# Binding the strand surface of a bacterial DUF6916 protein

A glutamate stands out at this site, a negative charge on a run of strands otherwise rich in valine, isoleucine and phenylalanine. The target is a bacterial DUF6916 domain-containing protein, possibly a single domain of it, and the binder is a 64-residue minibinder. All structures here are predicted, and the binding outcomes are computed from them rather than measured.

Target sequence: MTLDTLSPGAFSECIGQTFRLHLDPLGWVEAELIDVTPAGSRTVEAARAVGRREPFSIVLRAPGDRLAPQRTYTLENERLGRLDVFLVPIGPDALGMRYEAVFG

Starting binder: MNRDEETKRYIRELAKENGDDGMAEIPLHIALRLSAFFGVEIPQDEDGSLYIDMAEALRAIREA

The two are predicted to dock like this:
């Protein structure tokens, strides 16, 4: 349930679900998983040619206009458990601030 | 528009402002995507700034 949960498939099952984004030291905020972007087939083939894992990305949205700094956060979700994920703010949409993690 | 297309658009718009060659500063989220999905290495400057070679970046997004 830990290392296996870093696949794009596992995250895709959680689209629309809430993750708790833990802020040190002030507790946590709720963020919704709004997007999972797998690599295209050419990128996957290139990664395999050099022995690298398939890259993919996820986007989380936290409501409001607060800007959390880019750093590694603990994310918690009922299905996936606890994950340490480097998140980078990528700009707001109409419903909140978006944060991206790139795996791979 | 997916994240790859947003990245390509960012680079194309930057080229209009900065020119098709030379070095240009980019934000971290663009650098991470260029590295992971487009195969461009982005060295950090002494002050933590991230610069790309515009010709290399434009070539990479055309080939992807």
């Amino acid at each position: 349930m830990t290392l296996d949960t870093l696949s794009p498939g596992a995250f895709s099952e959680c689209i629309g679900q809430t993750f708790r984004l833990h802020l040190d030291p002030l507790g946590w905020v709720e963020a919704e998983l709004i997007d999972v972007t797998p690599a295209g087939s050419r990128t996957v083939e290139a990664a395999r040619a050099v022995g690298r894992r398939e890259p993919f990305s996820i986007v989380l949205r936290a409501p409001g206009d607060r800007l959390a700094p880019q750093r590694t956060y603990t994310l918690e979700n009922e299905r996936l458990g606890r994950l340490d994920v480097f998140l980078v703010p990528i700009g707001p949409d109409a419903l909140g601030m978006r944060y991206e993690a790139v795996f791979g | 528009m997916n994240r790859d297309e947003e990245t390509k658009r960012y680079i194309r718009e930057l080229a209009k402002e900065n020119g098709d060659d030379g070095m240009a500063e980019i934000p971290l989220h663009i650098a991470l995507r260029l590295s992971a999905f487009f195969g461009v290495e982005i060295p950090q400057d002494e002050d933590g700034s991230l610069y790309i070679d515009m010709a290399e970046a434009l070539r990479a997004i055309r080939e992807a």

The binder's helix 2 supplies most of the starting contacts, and its Arg3 and Arg33 both pair with that glutamate, target Glu100. Each design makes one substitution in the incumbent, the best binder so far.

## Helix 2 and its outlying positions

If F37Y is engineered into the starting binder, the target is predicted to find it a looser partner. Binder Phe37 rests against target Ala39, Pro55, Phe56, Ser57 and Val102. Tyrosine adds only a hydroxyl, but the variant has no reliable pose to show why it suffers.

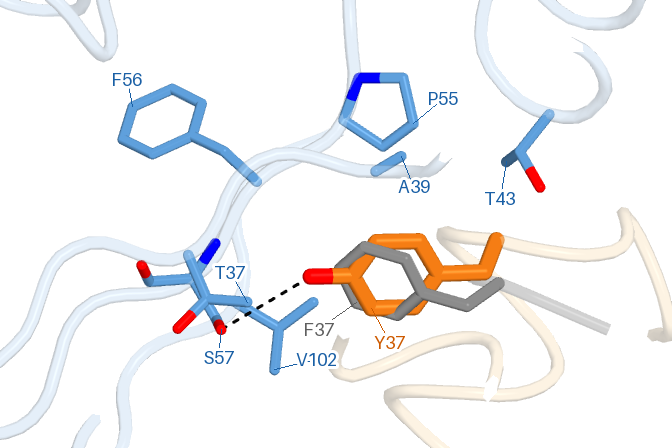
F37Y, with the old side chain gray, the new one orange and target residues, including Ala39, Pro55, Phe56 and Ser57, blue. The close-ups each come from a single predicted structure, whose polar contacts are dashed; the text goes by what most predictions agree on, which may be fewer bonds.

In the R9E variant, the binder's modelled hold on the target is about the same. Neither arginine nor glutamate at this helix 1 position keeps a contact with the target, which probably explains why reversing the charge matters so little.

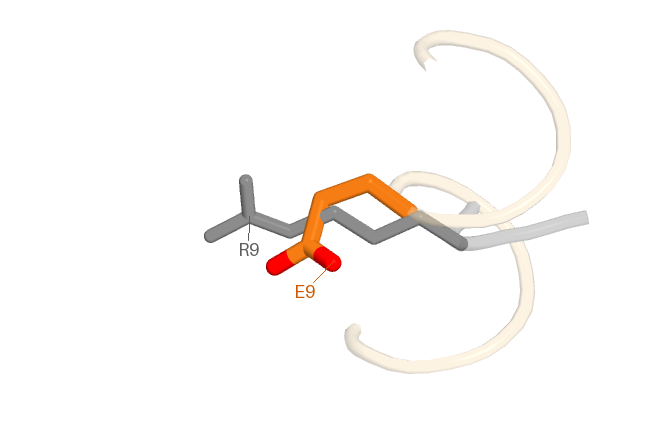
R9E, with no target residue near enough to draw.

Were the binder to take on R33Q, the expected result would be a loss of binding. Binder Arg33 forms a salt bridge with target Glu100 and a hydrogen bond to target Ser57. Glutamine is shorter and neutral, and the model can no longer place the binder with confidence, plausibly for want of that charge pair.

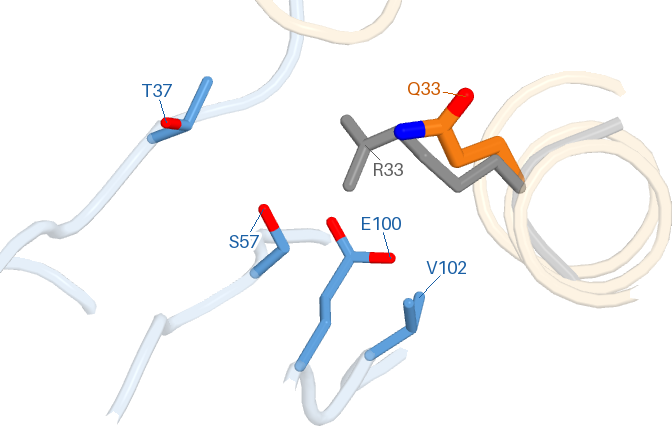
R33Q beside target Ser57, Glu100 and Val102.

The L32E variant's predicted affinity sinks far below the incumbent's. Binder Leu32, on helix 2, only grazes target Phe86 and Val88, yet replacing it leaves no dependable pose. A carboxylate facing these nonpolar side chains would likely shed water without gaining a partner.

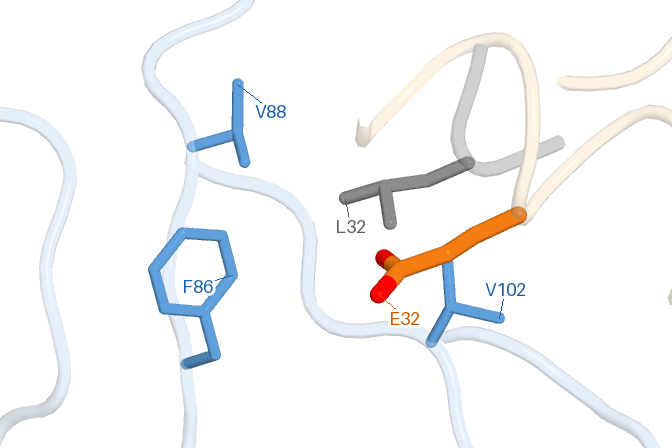
L32E beside target Phe86, Val88 and Val102.

## Helix 3 and the nonpolar contacts

Relative to the incumbent, E63D gives a roughly equivalent binder in the prediction. Binder Glu63, at the end of helix 3, makes a backbone hydrogen bond with target Arg42. The shorter aspartate holds no lasting contact, so that bond appears to be worth little.

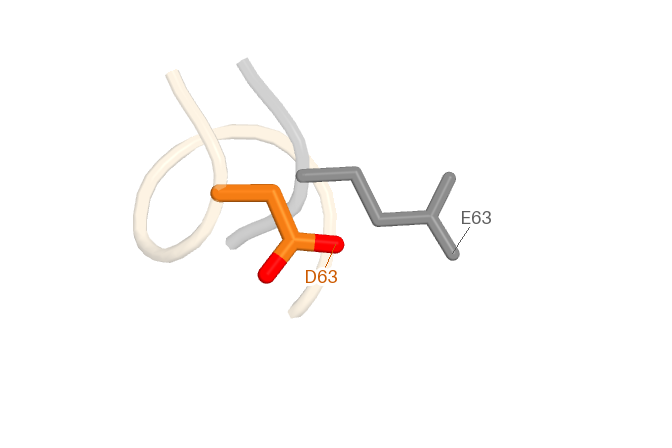
E63D, with no target residue within drawing range.

With L28F built in, the binder is modelled as a looser partner. Its Leu28, on helix 2, fits against target Gln70, Phe86 and Val88, whereas the phenylalanine variant docks uncertainly. A broad, rigid ring may be the wrong shape for this spot.

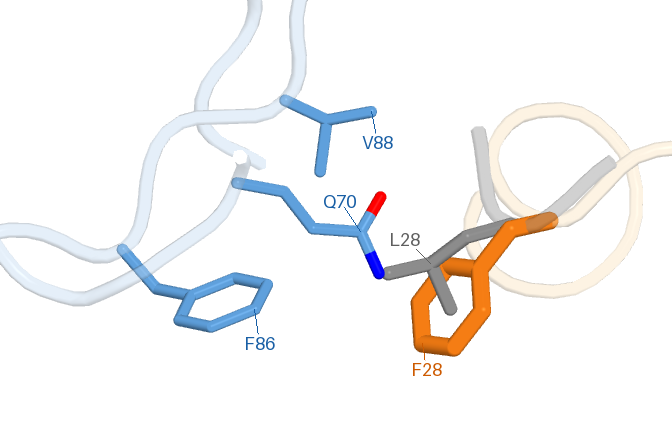
L28F beside target Gln70, Phe86 and Val88.

In the F37M variant, the computed hold on the target is weaker. Methionine stays nonpolar but gives up the flat ring that lies against target Pro55 and Phe56. No trustworthy pose emerges, which suggests that hydrophobicity alone is not enough here.

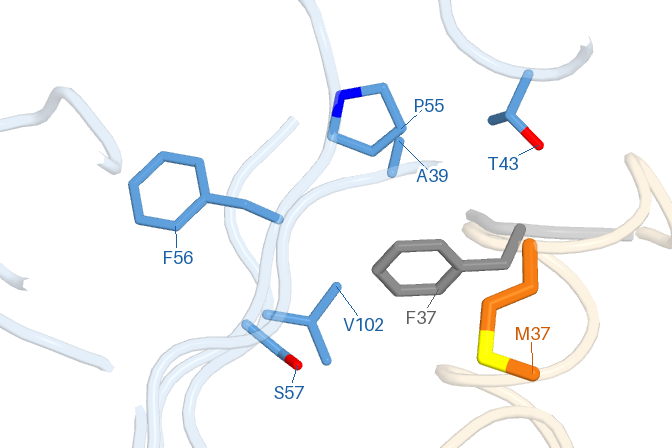
F37M laid onto the earlier design's pose, near target Ala39, Pro55, Phe56 and Val102.

## The Ala39 loop, Arg42 and Glu100

Were the binder to take on D4F, the predicted result would be an improvement in binding. Binder Asp4, on helix 1, has no stable contact, while phenylalanine lies against target Ala39 and Gly40. These small loop residues probably leave room for a ring to cover them.

The rest of the interface adjusts too. Binder Asn2 and Arg3 now meet target Thr37, and binder Leu32 settles onto target Phe86. Binder Arg3 leaves target Ile90, Glu6 loses its salt bridge to target Arg98, and Arg33 loses its hydrogen bond to target Ser57. The D4F design becomes the incumbent.

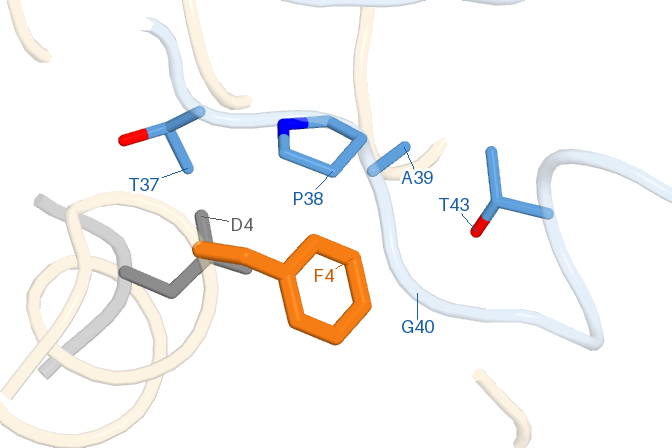
D4F beside target Thr37, Pro38, Ala39, Gly40 and Thr43.

The E63Y variant's predicted affinity stays about level with the incumbent's. Binder Glu63 now only brushes target Arg42, and tyrosine does the same. A larger side chain seems to find nothing extra at this edge.

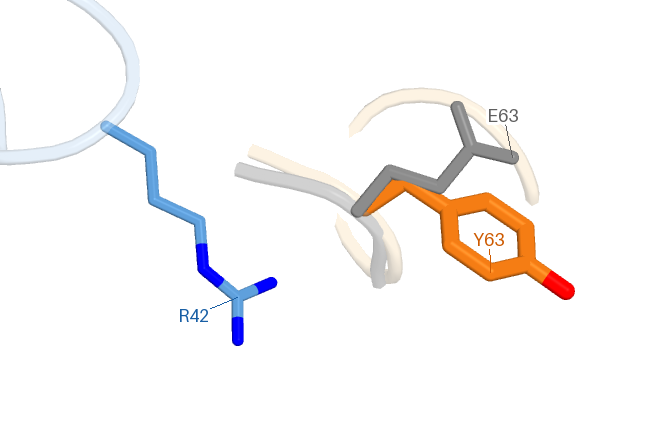
E63Y beside target Arg42.

Relative to the incumbent, R33E is expected to make a far poorer binder. The salt bridge from binder Arg33 to target Glu100 gives way to like charges that should repel, and no convincing pose remains. Together with the milder loss from neutral glutamine, this points to a need for positive charge.

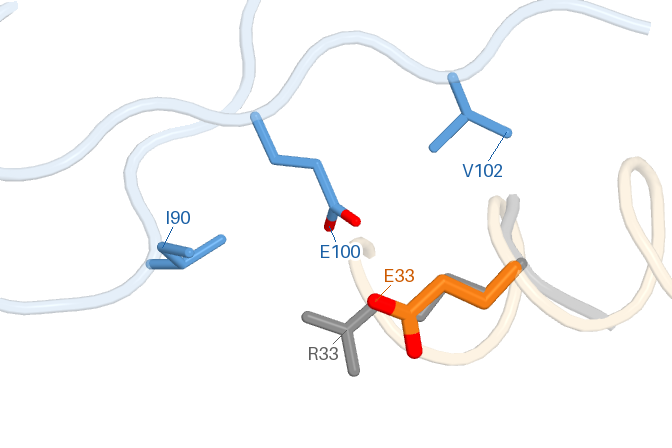
R33E laid onto the earlier design's pose, near target Ile90, Glu100 and Val102.

## The patch around Ser57 and the surface by Ile90

If F37Y is engineered into the binder that now carries Phe4, the target is predicted to find it a far tighter partner. Binder Tyr37 keeps the ring's packing against target Ala39, Pro55 and Phe56. It drops a backbone hydrogen bond to target Thr43 but forms hydrogen bonds to target Ser57 and the backbone of target Thr37. Nearby, binder Phe4 reaches target Thr43, and binder Ala36 shifts from target Gly104 to Val102.

The same substitution scores worse in the starting binder, and D4F is the only difference between the two backgrounds. Phe4 may settle the interface so that the hydroxyl meets its partners, since a buried polar group generally pays only when well aligned. D4F/F37Y is the new incumbent.

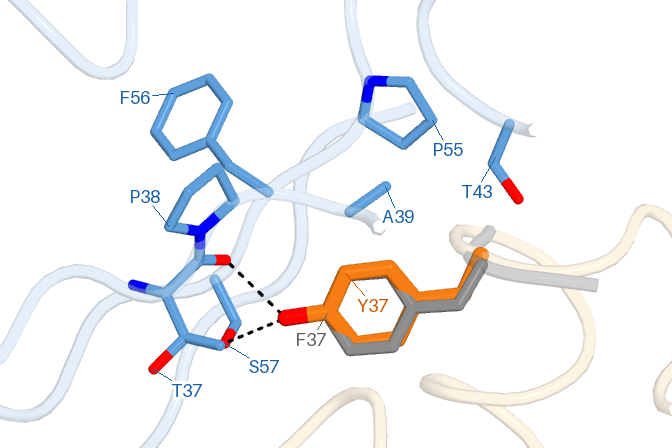
F37Y beside target Thr37, Ala39, Pro55, Phe56 and Ser57.

In the H29N variant, the modelled hold is weaker. Binder His29, on helix 2, leans on target Ile90, and asparagine does too, so the contacts alone do not explain the loss. The smaller amide may cover the isoleucine less well than a ring.

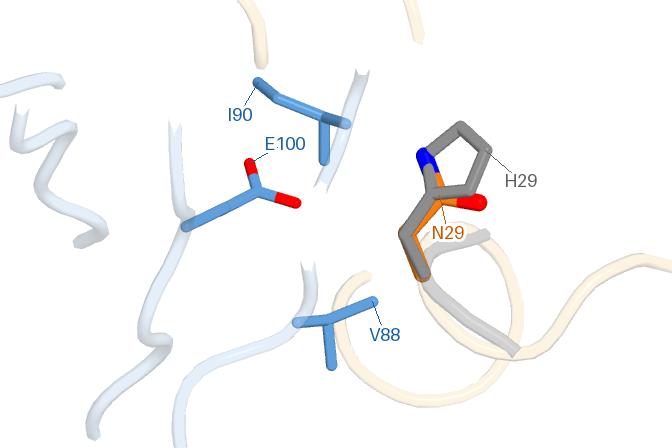
H29N beside target Val88, Ile90 and Glu100.

Were the binder to take on Y37E, the computed result would be a large loss of binding. Glutamate removes the ring and hydroxyl of binder Tyr37, and the pose becomes unreliable. It can accept hydrogen bonds, but its charge is presumably costly beside target Pro55 and Phe56.

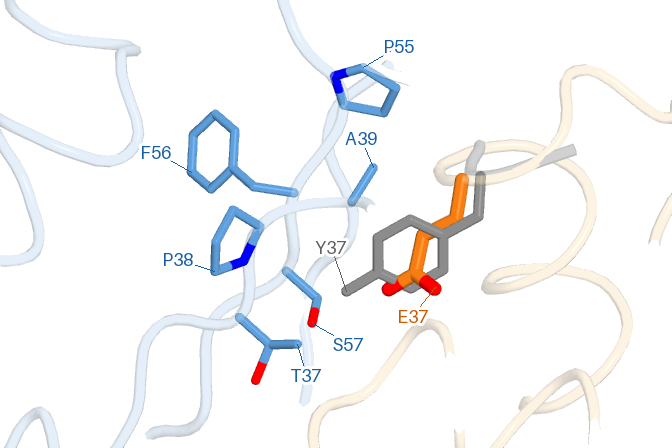
Y37E laid onto the earlier design's pose, near target Thr37, Pro55, Phe56 and Ser57.

## The periphery and the surface by Val88

The A64S variant's predicted affinity stays close to the incumbent's. Alanine and serine at the binder's last position both skim target Arg42 and Thr43, and the added hydroxyl gains no evident partner.

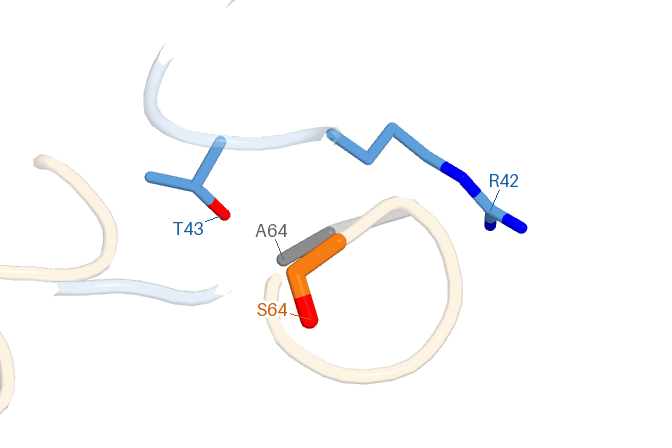
A64S beside target Arg42 and Thr43.

Relative to the incumbent, P43K makes a better binder in the model. The position lies in a binder strand, and neither proline nor lysine keeps contact with the target. Binder Ala36 moves from target Val102 back to Gly104, but that hardly explains the gain. The effect may be indirect, as removing proline frees the backbone and restores an amide hydrogen. D4F/F37Y/P43K takes over as the incumbent.

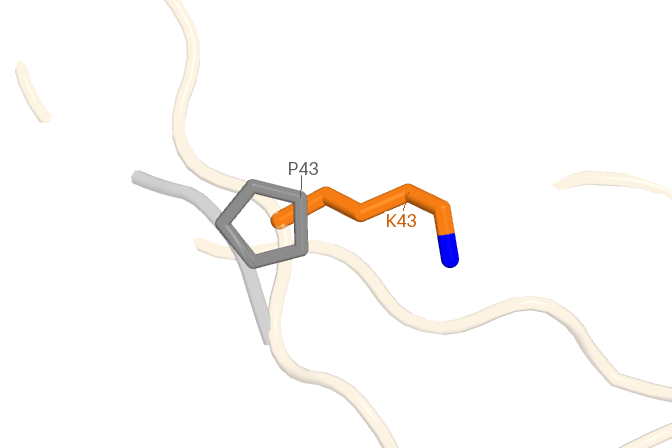
P43K, with no target residue close enough to show.

With L28M in place, the target is expected to find the binder an essentially unchanged partner. Methionine keeps binder Leu28's contacts with target Gln70 and Val88 but loses Phe86. Its flexible chain may adapt where the phenylalanine ring cannot.

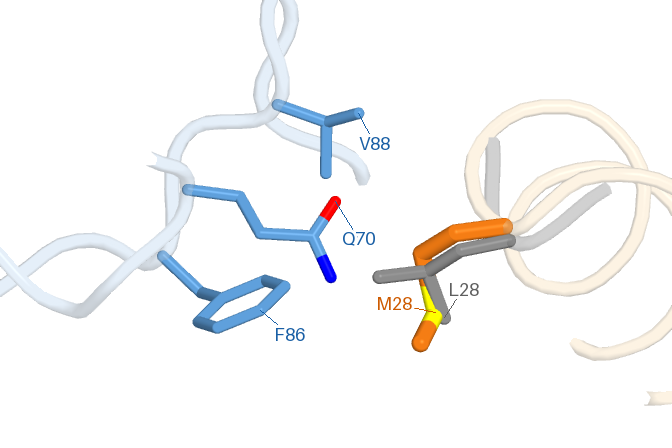
L28M beside target Gln70, Phe86 and Val88.

In the H29N variant of this incumbent, the predicted hold is weaker. Binder His29 now packs against target Val88 as well as Ile90, while asparagine makes only glancing contact with them and Glu100. Losses in both backgrounds support the idea that the ring covers this surface better.

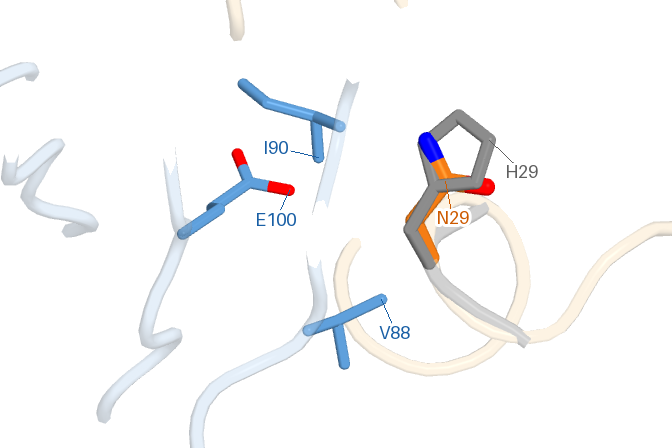
H29N near target Val88, Ile90 and Glu100.

Were the binder to take on E63V, the model shows no appreciable change in binding. Valine keeps binder Glu63's backbone hydrogen bond with target Arg42, so the side chain seems largely incidental.

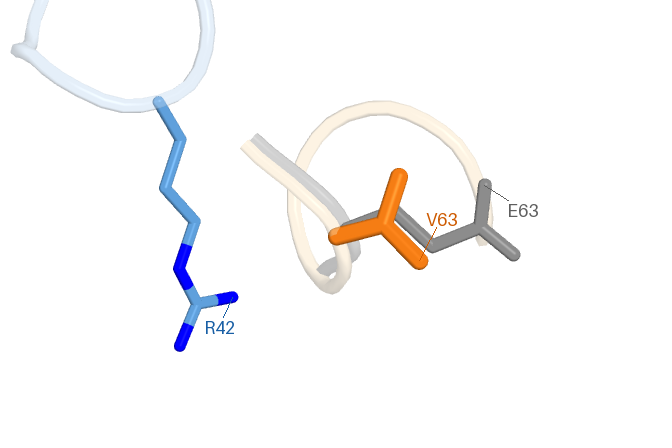
E63V beside target Arg42.

## What the target wants

The best design overall is D4F/F37Y/P43K, with a confidently modelled interface and far better predicted binding than the start.

Final binder: MNRFEETKRYIRELAKENGDDGMAEIPLHIALRLSAYFGVEIKQDEDGSLYIDMAEALRAIREA

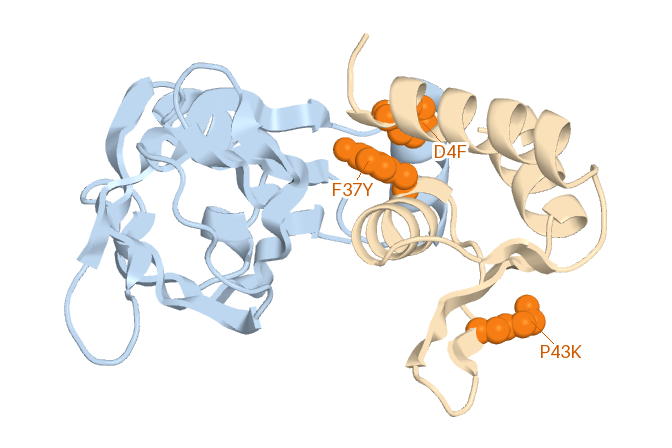
The whole final complex, with the target pale blue, the binder pale orange and the side chains that differ from the start as orange spheres.

The predictions favor aromatic rings at binder positions 4 and 37: phenylalanine over the target's Ala39–Gly40 loop, and tyrosine packing against target Pro55 and Phe56 while hydrogen bonding to Thr37 and Ser57. Tyrosine is favored only with Phe4 present, so a rejected substitution can deserve another try once the interface changes.

Target Glu100 calls for a positive partner, supplied by binder Arg33. Binder Arg3 also bridges to target Glu100 and Asp35 in the final model, though it is never varied. Across target Phe86, Val88 and Ile90, the predictions favor leucine or methionine at binder position 28, histidine at 29 and leucine at 32. Lysine is preferred to proline at binder position 43, for reasons that remain unclear.

The models argue against glutamate at binder positions 32, 33 and 37, and less strongly against phenylalanine at 28, asparagine at 29, glutamine at 33 and methionine at 37. Binder positions 9, 63 and 64 tolerate the substitutions tried but show no predicted gain.